# Binding a histidine phosphotransferase with a helical minibinder

The target, a histidine phosphotransferase from Rhodobacterales (possibly one domain of it): MGTPPSPEMALMADSVNNANARIRFFRVAFGKASGGQGVPLGEVQSILRDMSLSSRIRYEFQSDSAPDRAELRTAFLALLCVEQTLPMGGEIGIRLESTGWAVTGKGPRIRQDEALWAHLSDANATSTELSPGQVQFGLLSGHLRQMGRSADISFTETSAQIAF

The starting 65-residue minibinder: MSDSDSDSDETDEERIERLKDERLESIAETLQEKFEALKKLMKKNPGHTKELEKLEKKFTKFLDQ

In silico complex, binder last:
């Protein structure tokens, strides 16, 4: 039995667990839709719980059933898009219900970059304006098109939502 | 018409893949930096050997995937 970790070591462990969760998240968000197993609810919840460690954003996932991997990929890309709207932090929830997916960010300040968000609705938009940190907008647009779906986007002063 | 060297333009799809790779590289660099910082803490804190070994094994397993 070792001694308890120092506060410095505990903070570093949280930071490492957060980074590990982000890599697991990006493996889903940037991965291929394969014919492998779906993603268990507990795994999704574990990823988002650990992403909340050492973060100004709290993440939450609610679903009655284990999600299809390709749909979860799309929801995770939508989460990344909503993150862009929360410069002061807040919370992001993903909900899957019989009517579809909703990814909702809430915070004290919502930033909307109209040109960036137009990539989700403009069939003529190109990636030449996207940075690596904004690539989720191009990926999300492409995946929604492949699925035959469109994004329903709404903003208030304190919230941003993508539904599909 | 022309057989000159083409100025190969990156397609939109190719650019998105490149941006995706760049972002993944940045994330991996961040994780590596955190791992190196943890190694320094392990070196400075010999009295916490079991906890430090647990964290080092988690790092090594993760990086070896």
């Amino acid at each position: 039995m070792g001694t308890p970790p120092s506060p410095e070591m505990a903070l570093m462990a949280d930071s490492v667990n957060n980074a590990n969760a982000r890599i697991r998240f990006f493996r889903v968000a940037f991965g291929k839709a394969s014919g492998g197993q779906g993603v268990p609810l507990g795994e999704v919840q574990s990823i988002l719980r650990d992403m909340s460690l050492s973060s100004r954003i709290r993440y939450e996932f609610q679903s009655d059933s284990a999600p299809d991997r390709a749909e979860l990929r799309t929801a995770f890309l939508a989460l990344l898009c909503v993150e862009q709207t929360l410069p002061m932090g807040g919370e992001i929830g993903i909900r899957l219900e019989s009517t579809g997916w909703a990814v909702t960010g809430k915070g004290p300040r919502i930033r909307q970059d109209e040109a960036l968000w137009a990539h989700l609705s403009d069939a003529n938009a190109t990636s030449t304006e996207l940075s690596p940190g904004q690539v989720q907008f191009g990926l999300l647009s492409g995946h929604l098109r492949q699925m035959g779906r469109s994004a329903d986007i709404s903003f208030t002063e304190t919230s941003a939502q993508i539904a599909f | 018409m022309s057989d000159s060297d083409s100025d190969s333009d990156e397609t939109d799809e190719e650019r998105i893949e490149r941006l995706k790779d760049e972002r993944l590289e940045s994330i991996a660099e961040t994780l590596q930096e955190k791992f190196e910082a943890l190694k320094k803490l392990m070196k400075k804190n010999p009295g916490h050997t079991k906890e430090l070994e647990k964290l080092e094994k988690k790092f090594t397993k993760f990086l070896d995937q």

The site combines a helical face of the target, running from about Glu8 to Phe30, with a loop at Thr126 to Gln134 and the helix that follows it. The binder lays two helices, joined by a short loop, against this surface.

All structures and outcomes here are computed, not measured, and each effect comes from comparing predicted interfaces. Every variant changes the template, meaning the best design so far, and is judged against it.

## Along the binder's helices

What happens when the binder changes isoleucine 16 to histidine and phenylalanine 62 to tyrosine? The pair is predicted to be tolerated, and the template stays. His16 keeps the target's Gly138 and Leu139 but trades Ser127 for Val135. Tyr62 keeps the target's Ile23 and trades Asn20 for Arg24 and Arg27. These exchanges may roughly balance.

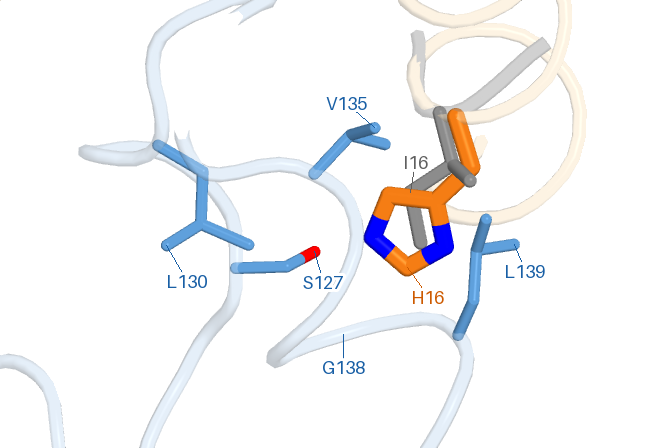
Isoleucine 16 to histidine near the target's Val135, Gly138 and Leu139, with the old side chain gray, the new one orange and target residues blue. In every panel, a dashed line is a polar contact in that particular model; the text follows the consensus of the predictions, so the two can differ.

What does changing lysine 20 to leucine do? It is predicted to be advantageous and becomes the template. Lysine touched the target's Phe30 and Leu139 and hydrogen-bonded to the Phe30 backbone. Leucine gives up that bond and rests against Phe30 and Val135. An uncharged side chain probably suits these greasy neighbours better.

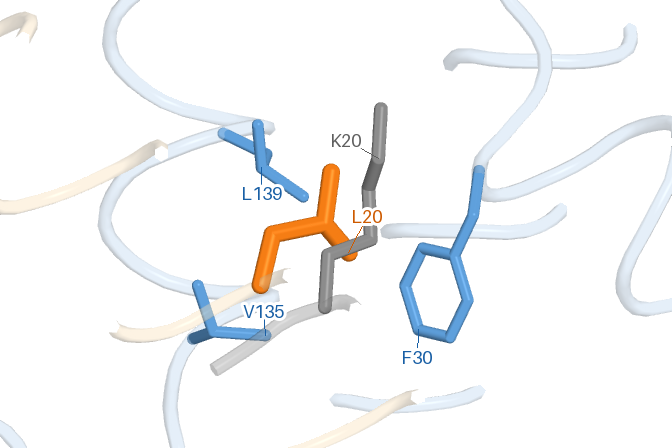
Lysine 20 to leucine, with the target's Phe30, Val135 and Leu139.

How does methionine 42 to histidine fare? By the model, this variant is more likely to bind, so it is carried forward. Either side chain, late in the first helix, touches the target's Met12. The benefit may lie elsewhere, since the binder's His48 moves from target Met9 to Ala13, and its Lys58 gains target Asn20 and Ile23.

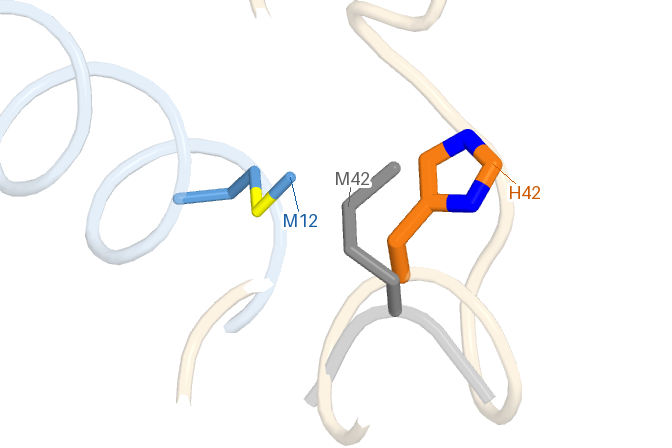
Methionine 42 to histidine beside the target's Met12.

## Opposite the target's Met12 and Val16

What follows from changing leucine 38 to phenylalanine? The change is predicted to be damaging. Leucine sat against the target's Ser15 and Val16, whereas the ring meets Glu8, Met9 and Met12. The binder shifts and its His42 loses Met12, suggesting that the ring is too bulky for the original seat.

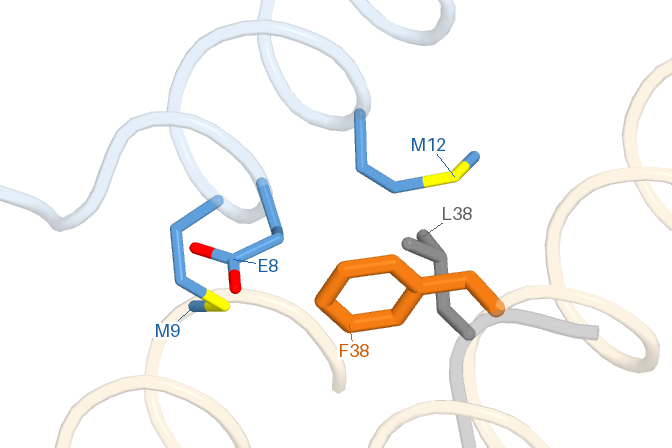
Leucine 38 to phenylalanine near the target's Glu8, Met9 and Met12, with the old binder laid onto the new pose.

What about leucine 38 to methionine with glutamate 51 to tyrosine? The model finds this pair less likely to bind. Met38 keeps the target's Ser15 but swaps Val16 for Met12, while position 51, in the second helix, only grazes the target with either residue. Losing Val16 may matter, though neither change is isolated.

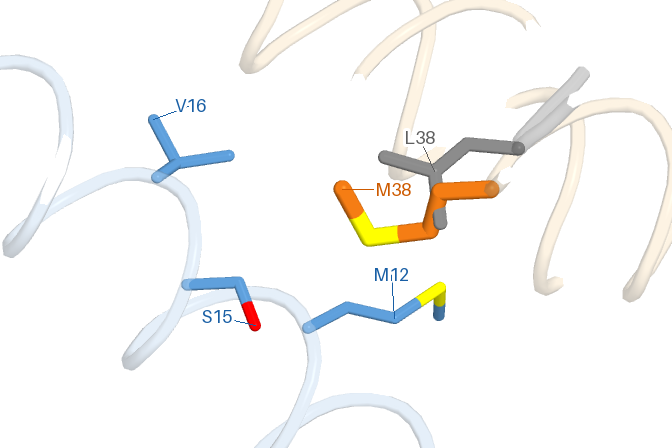
Leucine 38 to methionine near the target's Met12, Ser15 and Val16, with the old binder laid onto the new pose.

## From the target's loop to its Ile23

How does the binder respond to changing arginine 23 to histidine? The predicted effect is damaging. Histidine still touches the target's Phe30, Pro132, Gly133 and Val135, but lacks arginine's hydrogen bonds to Gln136 and the Gly133 backbone. It is probably too short to reach those partners.

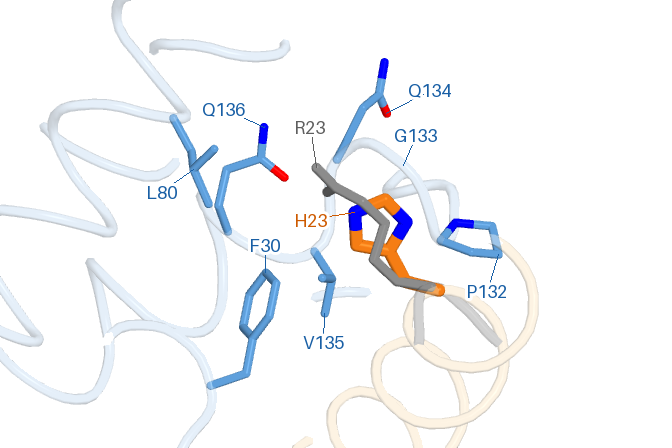
Arginine 23 to histidine among the target's Phe30, Pro132, Gly133, Val135 and Gln136.

What is the effect of isoleucine 27 to valine? It is predicted to be tolerated, without displacing the template. Valine, one carbon smaller, keeps the target's Phe26 and lets go of Phe30. That contact seems dispensable at this position.

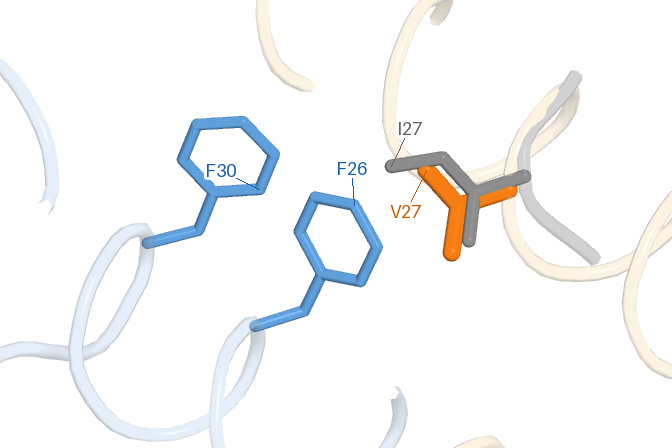
Isoleucine 27 to valine, with the target's Phe26 and Phe30.

Where does arginine 15 to lysine leave the design? Predicted binding is about the same, and the change is not kept. Arginine lay against the target loop at Ser127 and Thr128, whereas lysine forms a salt bridge with Glu129. The binder's Asp12 also loses its hydrogen bond to Ser127, perhaps offsetting the new charge pair.

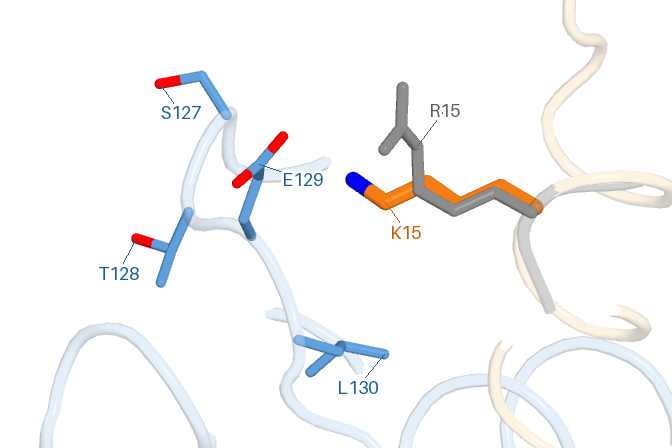
Arginine 15 to lysine beside the target's Ser127, Thr128 and Glu129.

And phenylalanine 59 to valine? The model predicts that this too is tolerated, and the template stands. Both side chains merely brush the target's Ile23 from the second helix, so the ring probably contributes little to the interface.

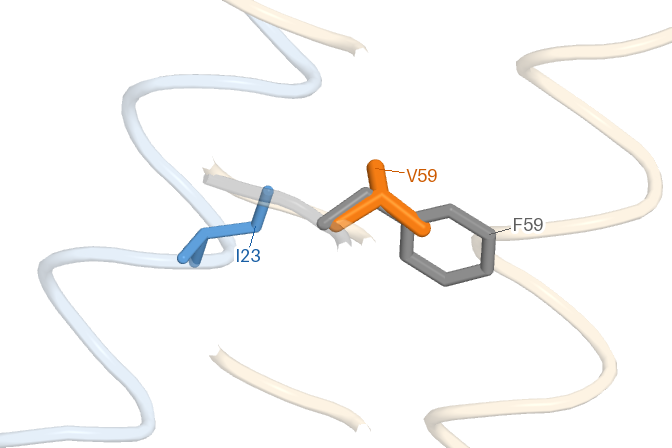
Phenylalanine 59 to valine near the target's Ile23.

## The binder's loop and second helix

What comes of changing proline 46 to methionine? The variant is far less likely to bind, by the model. Proline, in the connecting loop, only skims the target's Met9, and methionine makes no lasting contact. Yet the binder's Leu38, His42 and Leu55 all lose contacts, so proline's rigid ring may help position the helices.

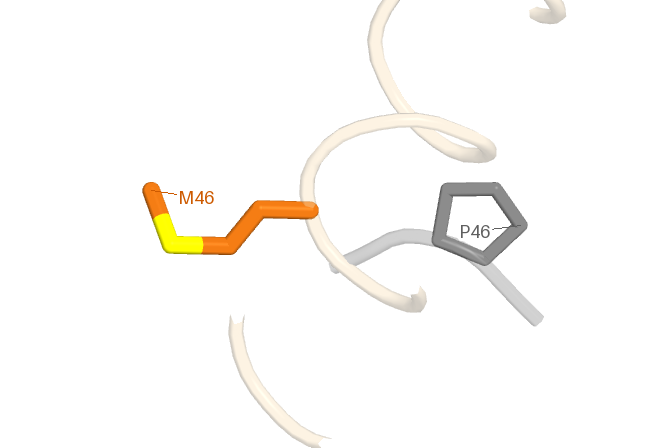
Proline 46 to methionine, with the old binder laid onto the new pose and no target residue close enough to draw.

How does proline 46 to aspartate compare with the template? It is predicted to be severely damaging. Aspartate finds no stable partner, and the binder's His48 loses target Ala13. The contacts hardly explain so large a drop, but similar results with greasy and charged replacements point to a role for proline in loop shape.

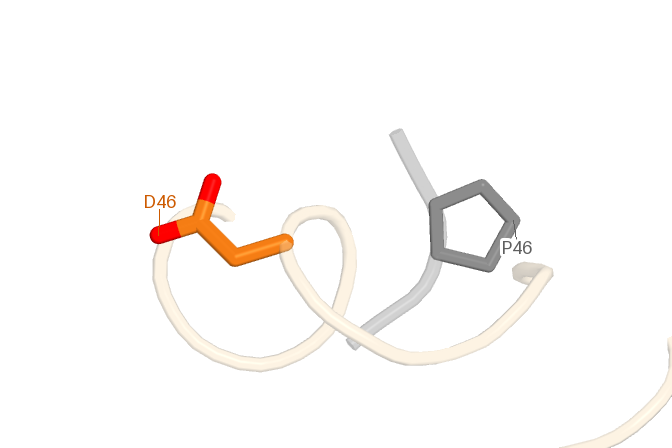
Proline 46 to aspartate, with the old binder laid onto the new pose and no target residue close enough to draw.

What if leucine 52 is changed to glutamate? The model makes binding less likely. Leucine leaned on the target's Met12, while glutamate holds no consistent contact, and the binder's Leu38 loses target Val16. A negative charge presumably fits poorly against this nonpolar patch.

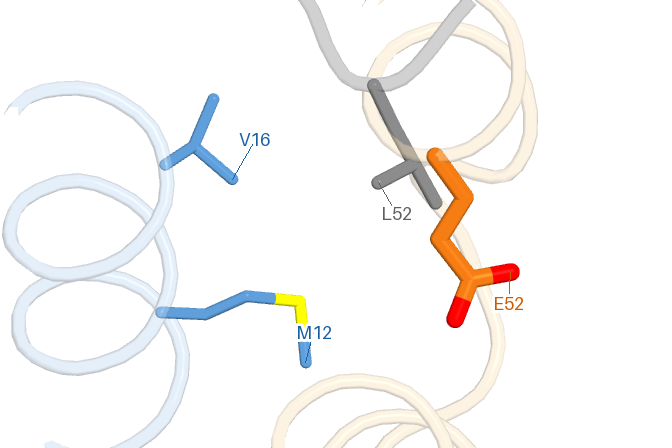
Leucine 52 to glutamate, with the target's Met12 and Val16.

## Across the binder's contact face

What does the model make of arginine 23 to leucine? It predicts a heavily damaging effect. The binder can no longer be placed reliably, so leucine's contacts are unknown. Leucine cannot make arginine's hydrogen bonds to the target's Gly133 and Gln136. Together with the histidine variant, this suggests that the position needs both reach and hydrogen-bond donors.

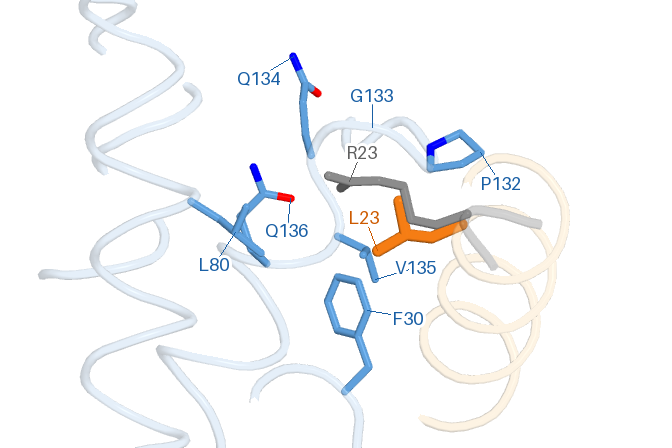
Arginine 23 to leucine, laid onto the earlier design's pose, near the target's Phe30, Gly133 and Gln136.

How do leucine 19 to tyrosine and histidine 48 to tyrosine fare together? They are predicted to be damaging. The binder adopts another pose, in which Tyr19 keeps the target's Pro132 and Val135, loses Leu130 and gains Phe30 and Gly133. Position 48 leaves the target's Met12 and Ala13 for Met9. Either ring could be responsible.

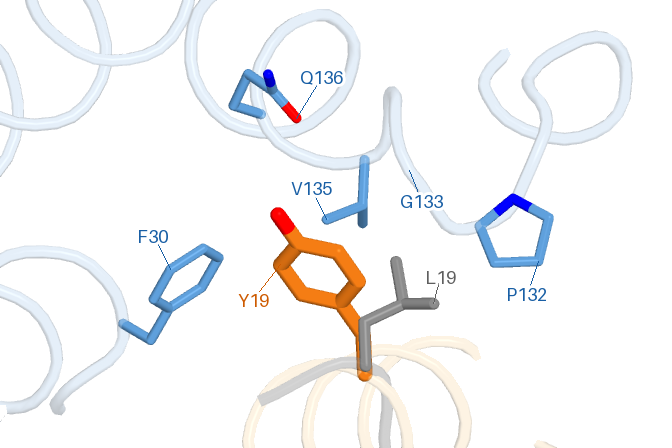
Leucine 19 to tyrosine near the target's Phe30, Pro132 and Val135, with the old binder laid onto the new pose.

What results from leucine 38 to methionine with phenylalanine 62 to valine? This variant is less likely to bind, according to the model. Met38 leaves the target's Ser15 and Val16 for Met12, and Val62 keeps Ile23 but loses Phe26. Blame cannot be divided, although every replacement of Leu38 so far has lost Val16.

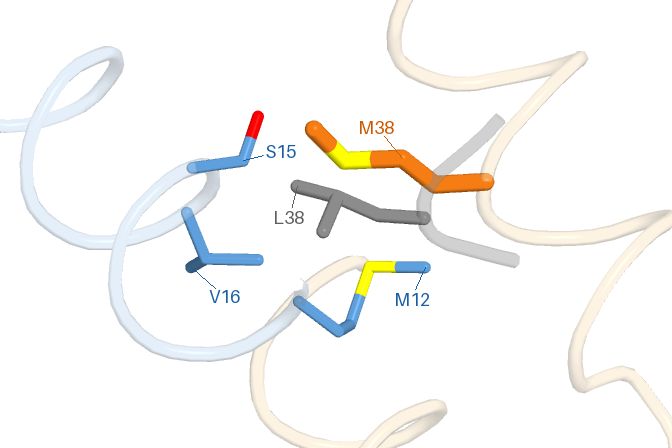
Leucine 38 to methionine among the target's Met12, Ser15 and Val16.

What does lysine 34 to proline do? The prediction is that it is damaging. Proline keeps the target's Ala19 but loses lysine's hydrogen bond to Asn18. It also removes a positive charge near the target's Arg22, but any relief is probably outweighed by the lost bond or by proline distorting the first helix.

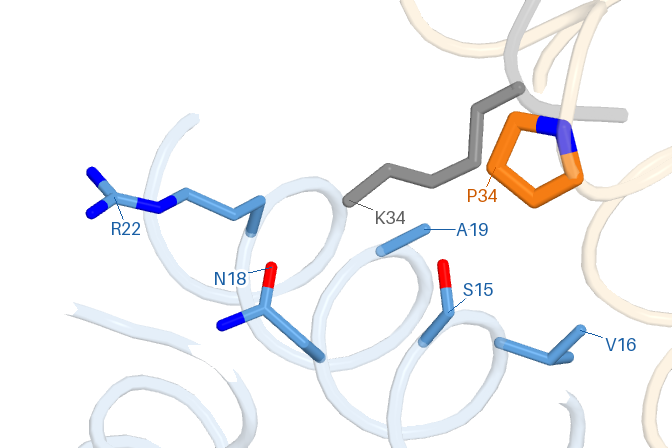
Lysine 34 to proline, with the target's Asn18, Ala19 and Arg22.

How about phenylalanine 59 to methionine? Predicted binding is essentially unchanged, so the template stays. Methionine settles against the target's Ile23, which the ring only grazed. With valine also tolerated, this position seems indifferent to the shape of its nonpolar side chain.

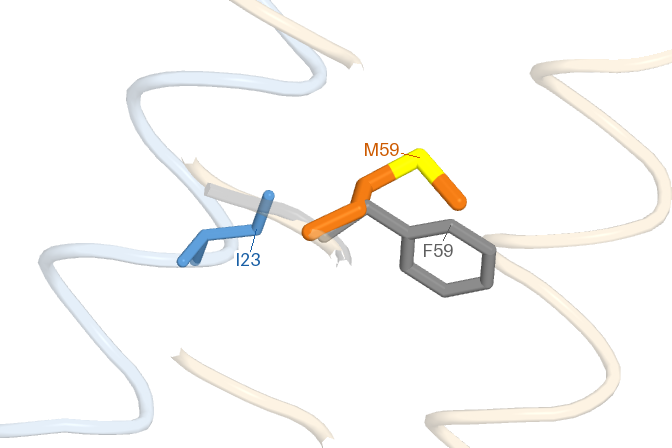
Phenylalanine 59 to methionine beside the target's Ile23.

What happens with isoleucine 27 to valine plus phenylalanine 35 to leucine? The pair is predicted to be advantageous and becomes the template. Val27 again keeps the target's Phe26 and loses Phe30, while position 35 has no persistent target contact before or after. Valine alone was neutral, which points to Leu35 or the combination. The contacts do not explain the gain, though packing within the binder might.

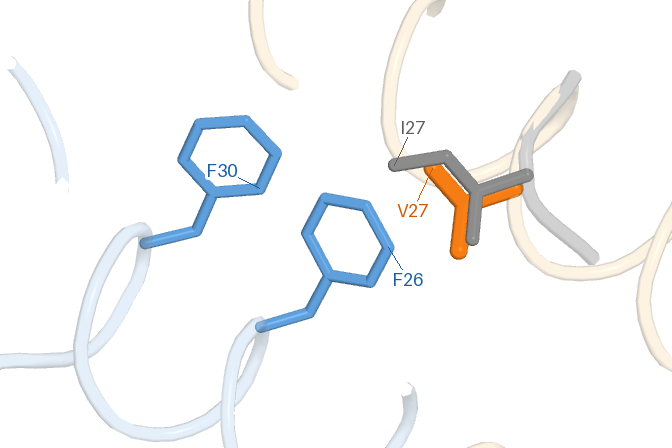
Isoleucine 27 to valine near the target's Phe26 and Phe30.

What does leucine 19 to tyrosine do on its own? By the model, the variant is much less likely to bind. Leucine nestled against the target's Leu130, Ser131, Pro132 and Val135, whereas tyrosine touches only Pro132 and Gly133 in an altered pose. Both variants carrying Tyr19 move the binder, suggesting that the ring does not fit here.

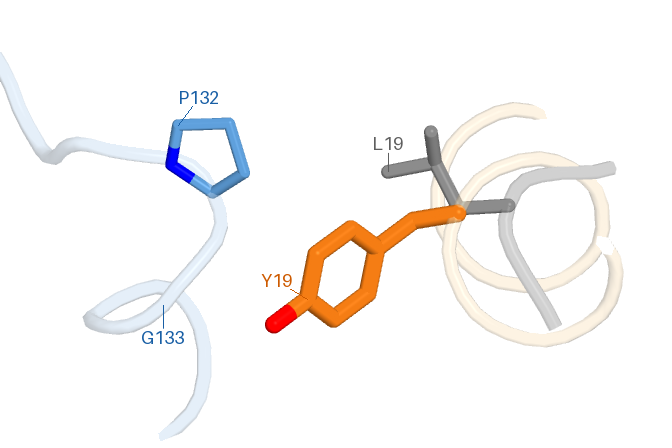
Leucine 19 to tyrosine near the target's Pro132 and Gly133, with the old binder laid onto the new pose.

## The whole interface

The best design carries lysine 20 to leucine, isoleucine 27 to valine, phenylalanine 35 to leucine and methionine 42 to histidine. Its modelled interface is confident, and it is predicted to be far more likely to bind than the start.

Its sequence: MSDSDSDSDETDEERIERLLDERLESVAETLQEKLEALKKLHKKNPGHTKELEKLEKKFTKFLDQ

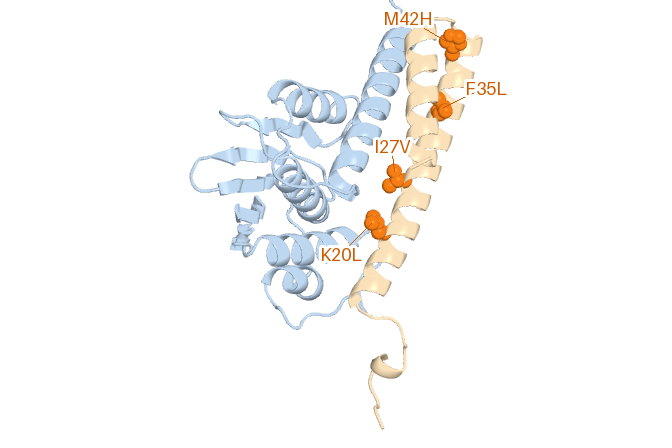
The final complex, with the target pale blue, the binder pale orange and side chains that differ from the start as orange spheres.

At the target's loop, the predictions favor a binder with Arg23 hydrogen-bonding to Gly133 and Gln136, a compact Leu19 against Pro132 and Val135, and a nonpolar Leu20 on nearby Phe30. Along the target's helical face, they favor binder Leu38 against Val16, His42 and Leu52 around Met12, and Lys34 reaching Asn18. Within the binder, they favor Pro46 in the loop and Leu35 paired with Val27.

Binder positions 15, 27 and 59 accept the similar side chains tried. The predictions argue against aromatic rings at 19 or 38, shorter residues at 23, a negative charge at 52, proline at 34 and replacing the loop's proline.